# Reshaping a nanobody against acyl carrier protein

The target, a bacterial acyl carrier protein: MVFERLREIISENMGMEKEEISLETSFEDLGLDSLDLVELVMNVEDAFGIEIEEGQNFNTVKDVVDYIQERI

The starting binder, a 116-residue nanobody: EVQLVESGGGLVQAGGSLRLFCAASGFTVSDYIIAWLRQAPGKRREWVALIDAGGTTYYADSVKDRFTISRDNAKNTVSLQMNSLKPEDTAIYFCARFTANLGWLWGQGTQVTVSS

Folding the sequences together gives this model.
């Protein structure tokens, strides 16, 4: 559930097909600029009702899924 | 100790101007994305303006051409010049640092009220 919702958010934010996004997808590979990053984080926070604390070390989509699941 | 402190909020008439300041301590503002966000009563917090480490600025469509984000490296501050203010700009304004690894450090907020 968290992954499918997160995948949808990334798809809309980046204009990617959902099928291109997997748990192993690297954020480095997505090529996000500063605005993309801020908007992605805010959209995730809004969708899941969380605040993402600084100091995280998110490398892959799975890392964010795991973070979200611990807080919902 | 890492901290952001906002100031400069207040009451202003529609069409007026106000300048907000964000003083950073414990880190250098030019190393991070620094943003201004706002939250109006009954609404979600929204980003308004941001400046990245390279000095590139971004604005929400609702404030473009009216608001200007600036960085003063000597004072280690970021400011938001708000011109042509409207009642819908009424909100608590937050200064925030965004990390490269996805996350925010928030200030306490400063109230801006625009009366008609």
């Amino acid at each position: 559930m968290v992954f499918e919702r997160l995948r949808e958010i990334i798809s809309e934010n980046m204009g990617m097909e959902k099928e291109e996004i997997s748990l192993e997808t690297s954020f480095e590979d997505l090529g996000l600029d500063s605005l993309d990053l801020v908007e992605l984080v805010m959209n995730v926070e809004d969708a899941f009702g969380i605040e993402i604390e600084e100091g995280q070390n998110f490398n892959t989509v799975k890392d964010v899924v795991d973070y979200i699941q611990e807080r919902i | 100790e890492v901290q952001l402190v906002e100031s400069g909020g207040g009451l202003v008439q529609a069409g007026g101007s106000l300048r907000l300041f964000c003083a950073a301590s414990g880190f250098t503002v030019s190393d991070y994305i620094i943003a201004w966000l706002r939250q109006a009563p009954g609404k979600r917090r929204e980003w308004v303006a941001l400046i990245d480490a390279g000095g590139t600025t971004y604005y929400a469509d609702s404030v473009k051409d009216r608001f200007t984000i600036s960085r003063d490296n000597a004072k280690n501050t970021v400011s938001l010049q708000m011109n042509s203010l409207k009642p819908e700009d009424t909100a608590i304004y937050f200064c925030a640092r965004f990390t490269a690894n996805l996350g925010w450090l928030w200030g306490q907020g400063t109230q801006v009220t625009v009366s008609s």

The site combined a largely helical stretch of the target, from Ser34 to Asp46, with a loop running from Ile52 to Phe58. Hydrophobic residues such as Leu37, Val38, Val41 and Met42 lay among acidic ones. The nanobody met this surface with its three binding loops, CDR1 to CDR3, and part of its framework. Residues are numbered sequentially along each chain, not by an antibody scheme, and all mutations were in the binder.

All structures and binding outcomes here were predicted by computer, not measured.

## Around the target's Ser34

The first step was I33T in CDR1, where Ile33 rested against the target's Ser34. The ranking hardly moved, and the starting design was kept. Threonine formed a hydrogen bond to Ser34, but the binder's Asp52 lost its own, so one polar contact may simply have replaced another.

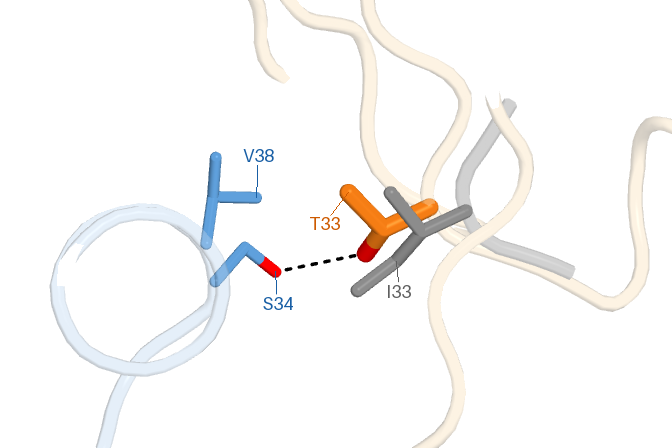
I33T, with the old side chain in gray, the new one in orange and the target's Ser34 and Val38 in blue. These views use one predicted model apiece and draw its polar contacts as dashes; only those that persist from model to model count as bonds in the text.

D52K replaced the CDR2 aspartate that hydrogen-bonded to the target's Ser34. The calculation disfavored it relative to the starting design. The complex could not be modelled reliably, which left no contacts to explain the result.

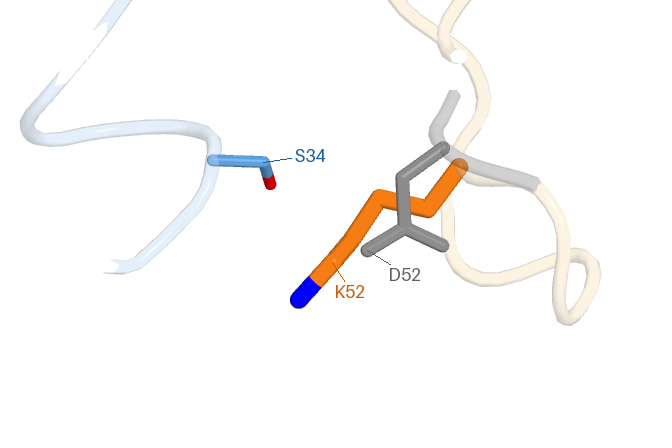
D52K beside the target's Ser34.

## CDR3 and CDR2 across the helix and loop

W104N and L105K came together in CDR3. Trp104 lay against the target's Val38 and Met42 and shared a backbone hydrogen bond with its Ile52, while Leu105 touched its Glu54. The pair ranked higher and became the best design so far.

Asn104 kept the backbone bond and added hydrogen bonds to the target's Glu45 and Ile52 backbone. Lys105 stayed against Glu54, and the binder's Arg45 moved its salt bridge from the target's Glu51 to Asp46. A small polar residue and a positive charge plausibly suited this acidic edge, though their effects were not separated here.

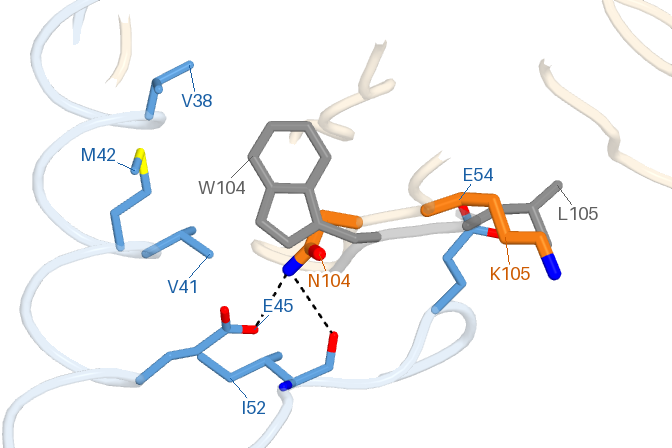
W104N and L105K with the target's Val38, Met42, Glu45, Ile52 and Glu54.

The next step combined Y58A in CDR2 with G103T in CDR3. Tyr58 leaned on the target's Leu35, and Gly103 only grazed its Ile52, Glu53 and Glu54. This variant ranked lower than the best design so far. Thr103 settled against those loop residues and Gln56, but Ala58 had no stable contact. Uncovering Leu35 may have cost more than threonine supplied.

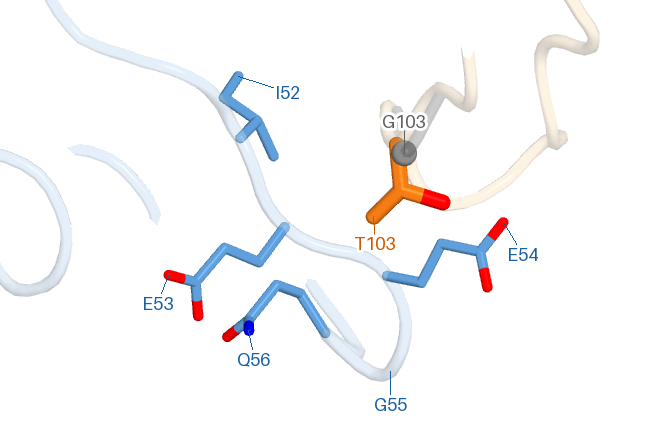
G103T beside the target's loop from Ile52 to Gln56.

N101D and L102W changed neighbors in CDR3. Asn101 hydrogen-bonded to the backbone of the target's Gln56, and Leu102 sat in a target pocket formed by Phe27, Leu37, Val41 and Phe58. The calculation favored the pair, and both mutations were carried forward.

Trp102 kept leucine's partners and also reached the target's Leu40, Ile52 and Val64. Asp101 touched the target's Glu54 and bonded to its Gly55 backbone. Fuller occupation of a hydrophobic pocket by the large indole ring is a likely explanation, although neither mutation was tested alone.

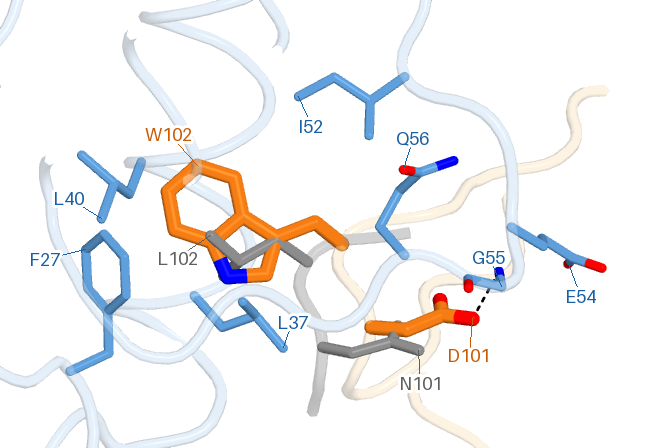
N101D and L102W with the target's Phe27, Leu37, Leu40, Ile52, Glu54 and Gly55.

## Ser34, Leu35 and the acidic rim

I33D in CDR1 was paired with R97S in CDR3. Ile33 touched the target's Ser34, and Arg97 made a salt bridge with its Glu54. The design ranked far lower. Asp33 hydrogen-bonded to Ser34 as the binder's Asp52 let go of it, and Ser97 found no lasting partner. Both mutations made the binder more negative, which probably suited an acidic target poorly.

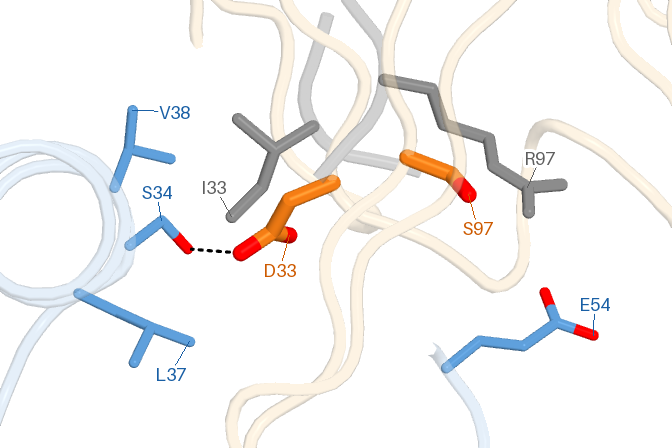
I33D and R97S with the target's Ser34, Leu37, Val38 and Glu54.

Y58R and T99K replaced the tyrosine on the target's Leu35 and a CDR3 threonine that brushed its Leu37 and Glu54. This combination was disfavored. Arg58 still touched Leu35 and formed a salt bridge with the target's Asp33, while Lys99 met Glu54. However, the framework's Trp47 lost its hydrogen bond to the target's Glu39, so losses nearby may have outweighed the new charge pair.

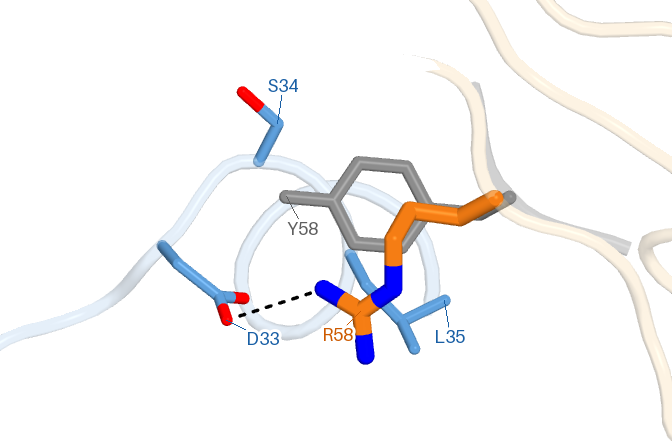
Y58R with the target's Asp33, Ser34 and Leu35.

L50P in CDR2 came with G103R. Leu50 covered the target's Leu35 and Val38, while Gly103 skimmed its loop. The calculation strongly disfavored the result. Pro50 retained only Val38, Arg103 reached the target's Asn57, and framework bonds to the target's Asp46 and Glu39 disappeared. Proline, which lacks a backbone amide hydrogen, may also have strained its strand.

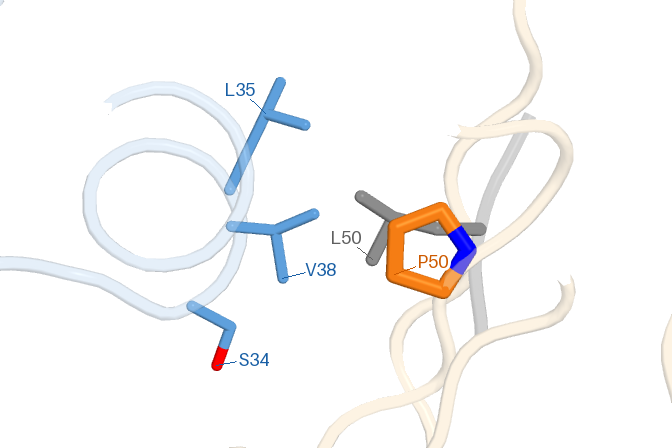
L50P with the target's Ser34, Leu35 and Val38.

I33V shortened the residue against the target's Ser34, and N104W restored tryptophan where asparagine bonded to its Glu45. Together they ranked far lower. Val33 scarcely reached Ser34. Trp104 returned to the target's Val38 and Met42 without the Glu45 bond, and the binder's Arg45 switched back to the target's Glu51. This mirrored the earlier W104N step, suggesting that asparagine fitted better here, though valine may have shared the blame.

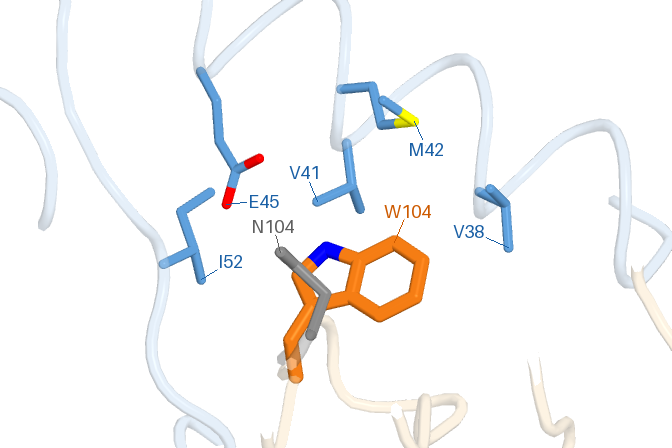
N104W with the target's Val38, Val41, Met42, Glu45 and Ile52.

L50S and Y58F altered CDR2 residues that both touched the target's Leu35, with Leu50 also on its Val38. The variant fell far below the best design so far. Phe58 held on to Leu35, but Ser50 made no consistent contact, and the binder's Trp47 lost the target's Glu39. Removing leucine's hydrophobic bulk seems the likelier cause, although the missing tyrosine hydroxyl could also have mattered.

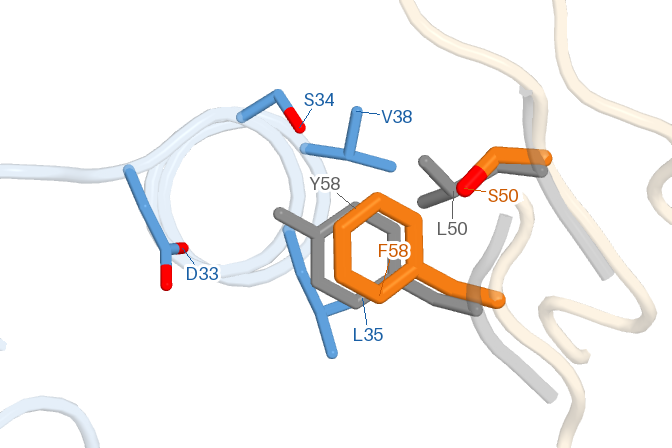
L50S and Y58F with the target's Asp33, Ser34, Leu35 and Val38.

## The hydrophobic face and its borders

F98L and T99N were made in CDR3. Phe98 spanned the target's Val38, Val41 and Met42, whereas Thr99 had only glancing contact with its Leu37 and Glu54. The pair was heavily disfavored. Leu98 reached only Val38, Asn99 remained peripheral, and CDR2 lost contacts with the target's Ser34 and Leu35. Leucine probably could not cover the helix as the ring had.

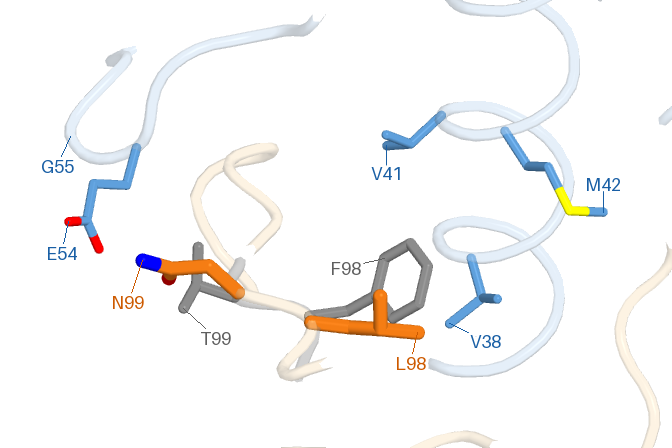
F98L and T99N with the target's Val38, Val41, Met42 and Glu54.

R97L and D101E followed. Arg97 paired with the target's Glu54, and Asp101 touched that glutamate and bonded to the adjacent Gly55 backbone. The design ranked about level and was not adopted. Leu97 had no regular partner, while Glu101 touched the target's Asn57 and made a backbone hydrogen bond with its Phe58. Either the salt bridge mattered little or the new contacts offset its loss.

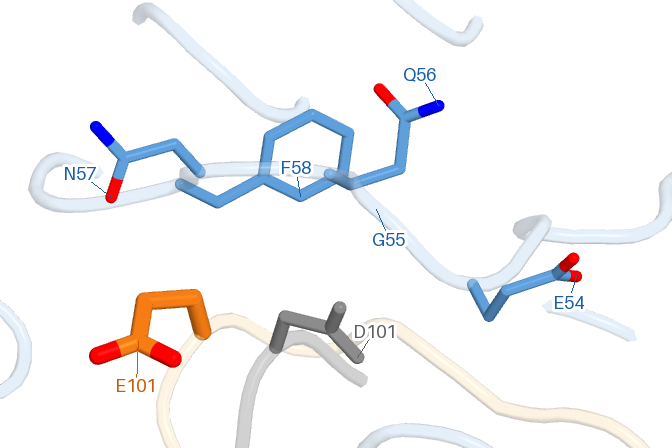
D101E beside the target's loop from Glu54 to Phe58.

Y58I was combined with G103R, replacing the ring on the target's Leu35 and the glycine near its loop. A lower ranking followed. Ile58 still touched Leu35, and Arg103 again reached the target's Asn57. Framework bonds to the target's Asp46 and Glu39 were lost in both Arg103 variants, hinting that arginine shifted how the nanobody sat.

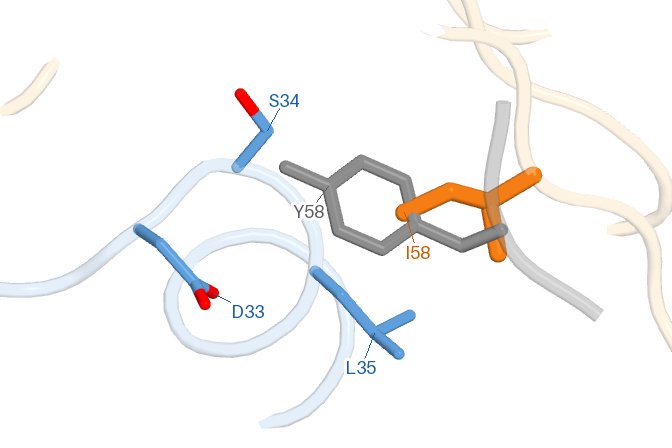
Y58I with the target's Asp33, Ser34 and Leu35.

F98I and W102Y changed the phenylalanine over the target's Val38, Val41 and Met42 and the tryptophan in its pocket. The calculation placed this design far lower. No dependable arrangement of the complex emerged, so poorer packing by the smaller side chains remains only a guess.

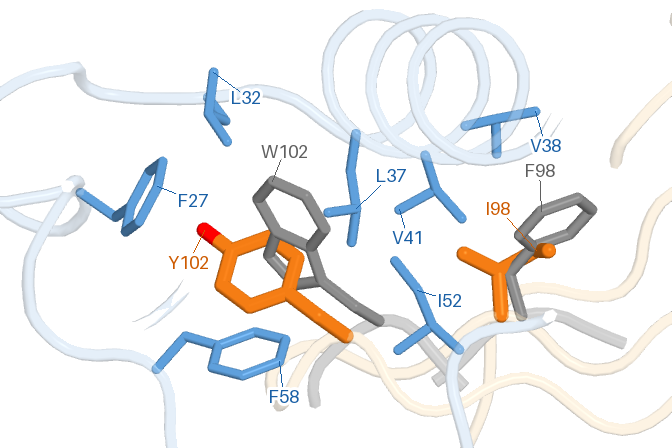
F98I and W102Y with the target's Phe27, Leu37, Val38, Val41, Ile52 and Phe58.

F98M alone put a flexible chain in place of the ring on that same helical patch. It was strongly disfavored. Met98 kept the target's Val38 and Val41 but missed its Met42. Hydrophobicity was apparently not enough, and the broad, rigid shape of phenylalanine probably mattered too.

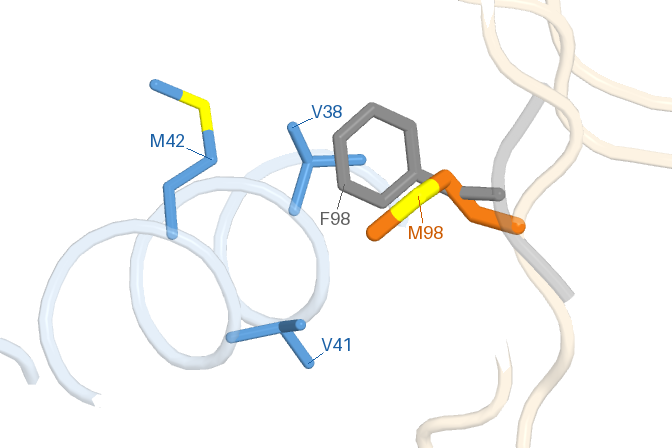
F98M with the target's Val38, Val41 and Met42.

## Along the Glu54 loop and the neighboring helix

D52H and D101S replaced binder aspartates that hydrogen-bonded to the target's Ser34 and Gly55 backbone, respectively. The variant ranked far lower. His52 still bonded to Ser34, and Ser101 bonded to the backbone of the target's Gln56. With hydrogen bonds at both positions, the contacts did not explain so large a drop.

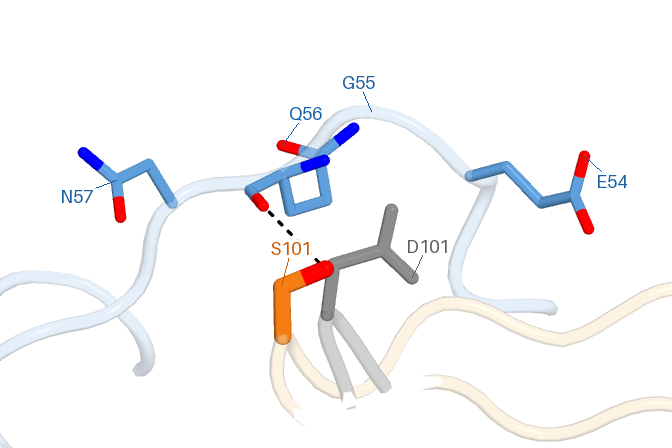
D101S with the target's Glu54, Gly55, Gln56 and Asn57.

G103Y added a ring where glycine made only faint contact with the target's Ile52, Glu53 and Glu54. It ranked far higher and became the best design so far. Tyr103 lay against Glu53 and Glu54, probably giving their side-chain carbons a broad surface that glycine could not offer. The gain came even though the binder's Arg97 lost its salt bridge to Glu54. Threonine and arginine had been tried here only alongside other mutations, so those steps had not shown that glycine was needed.

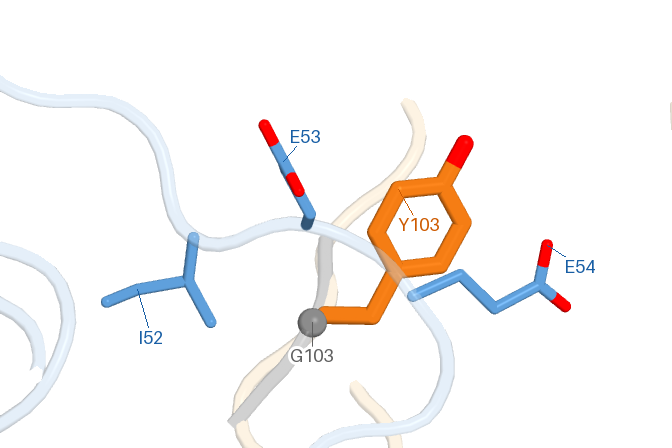
G103Y with the target's Ile52, Glu53 and Glu54.

On this new background, F98V replaced the ring spanning the target's Val38, Val41 and Met42. The ranking dropped steeply. Val98 touched only Val38, consistent with the idea that this position needed to cover the whole patch.

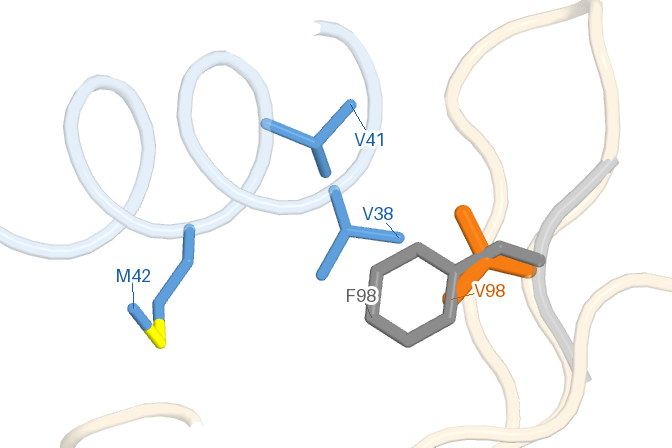
F98V with the target's Val38, Val41 and Met42.

D101G and N104G removed side chains from CDR3. Asp101 bonded to the target's Gly55 backbone and touched its Gln56, while Asn104 bonded to its Glu45. The calculation disfavored the pair by a wide margin. The glycines made only slight contact, and the binder's Trp102 lost touch with the target's Ile52. Missing hydrogen bonds and a floppier loop probably both contributed.

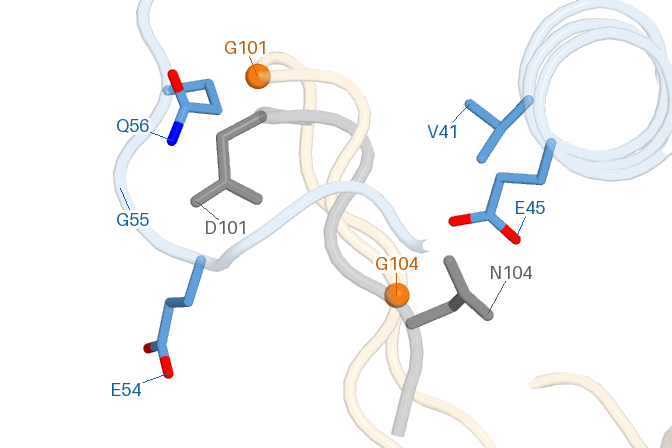
D101G and N104G with the target's Val41, Glu45, Glu54, Gly55 and Gln56.

## The interface as a whole

The best design overall carried N101D, L102W, G103Y, W104N and L105K, all in CDR3. It ranked far higher than the starting design, and its interface was predicted with confidence.

Its sequence: EVQLVESGGGLVQAGGSLRLFCAASGFTVSDYIIAWLRQAPGKRREWVALIDAGGTTYYADSVKDRFTISRDNAKNTVSLQMNSLKPEDTAIYFCARFTADWYNKWGQGTQVTVSS

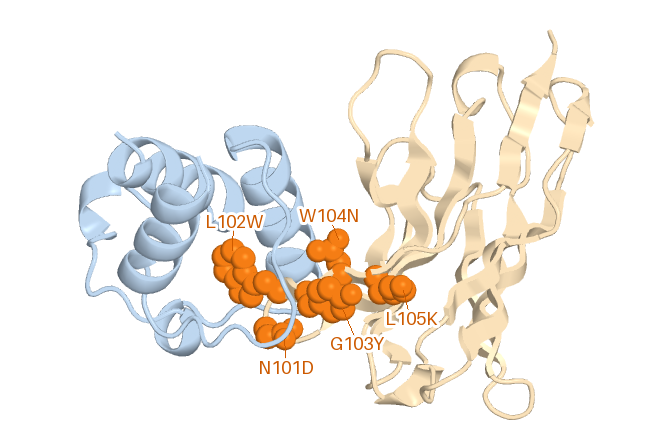
The whole final complex, with the target in pale blue, the binder in pale orange and side chains that differ from the start as orange spheres.

Against this target, the predictions favored a binder with an aromatic CDR3: Phe98 across the target's Val38, Val41 and Met42, Trp102 in its hydrophobic pocket, and Tyr103 against its Glu53 and Glu54. Single mutations supported Phe98 and Tyr103, whereas the case for Trp102 rested on paired changes. Paired changes also pointed to polar side chains beside these rings, with Asp101 bonding to the target's loop backbone and Asn104 to its Glu45.

Outside CDR3, the favored designs kept hydrophobic Leu50 and aromatic Tyr58 on the target's Leu35, and Asp52 on its Ser34. The framework's Arg44, Arg45 and Trp47 engaged the acidic residues of the helix.

The predictions argued against nonaromatic replacements for the binder's Phe98. They also disfavored combinations that shrank Leu50, replaced Tyr58, restored Trp104 or put glycine at positions 101 and 104. Despite the target's acidity, added positive charge was no reliable route to better predicted binding, and close fit appeared to matter more.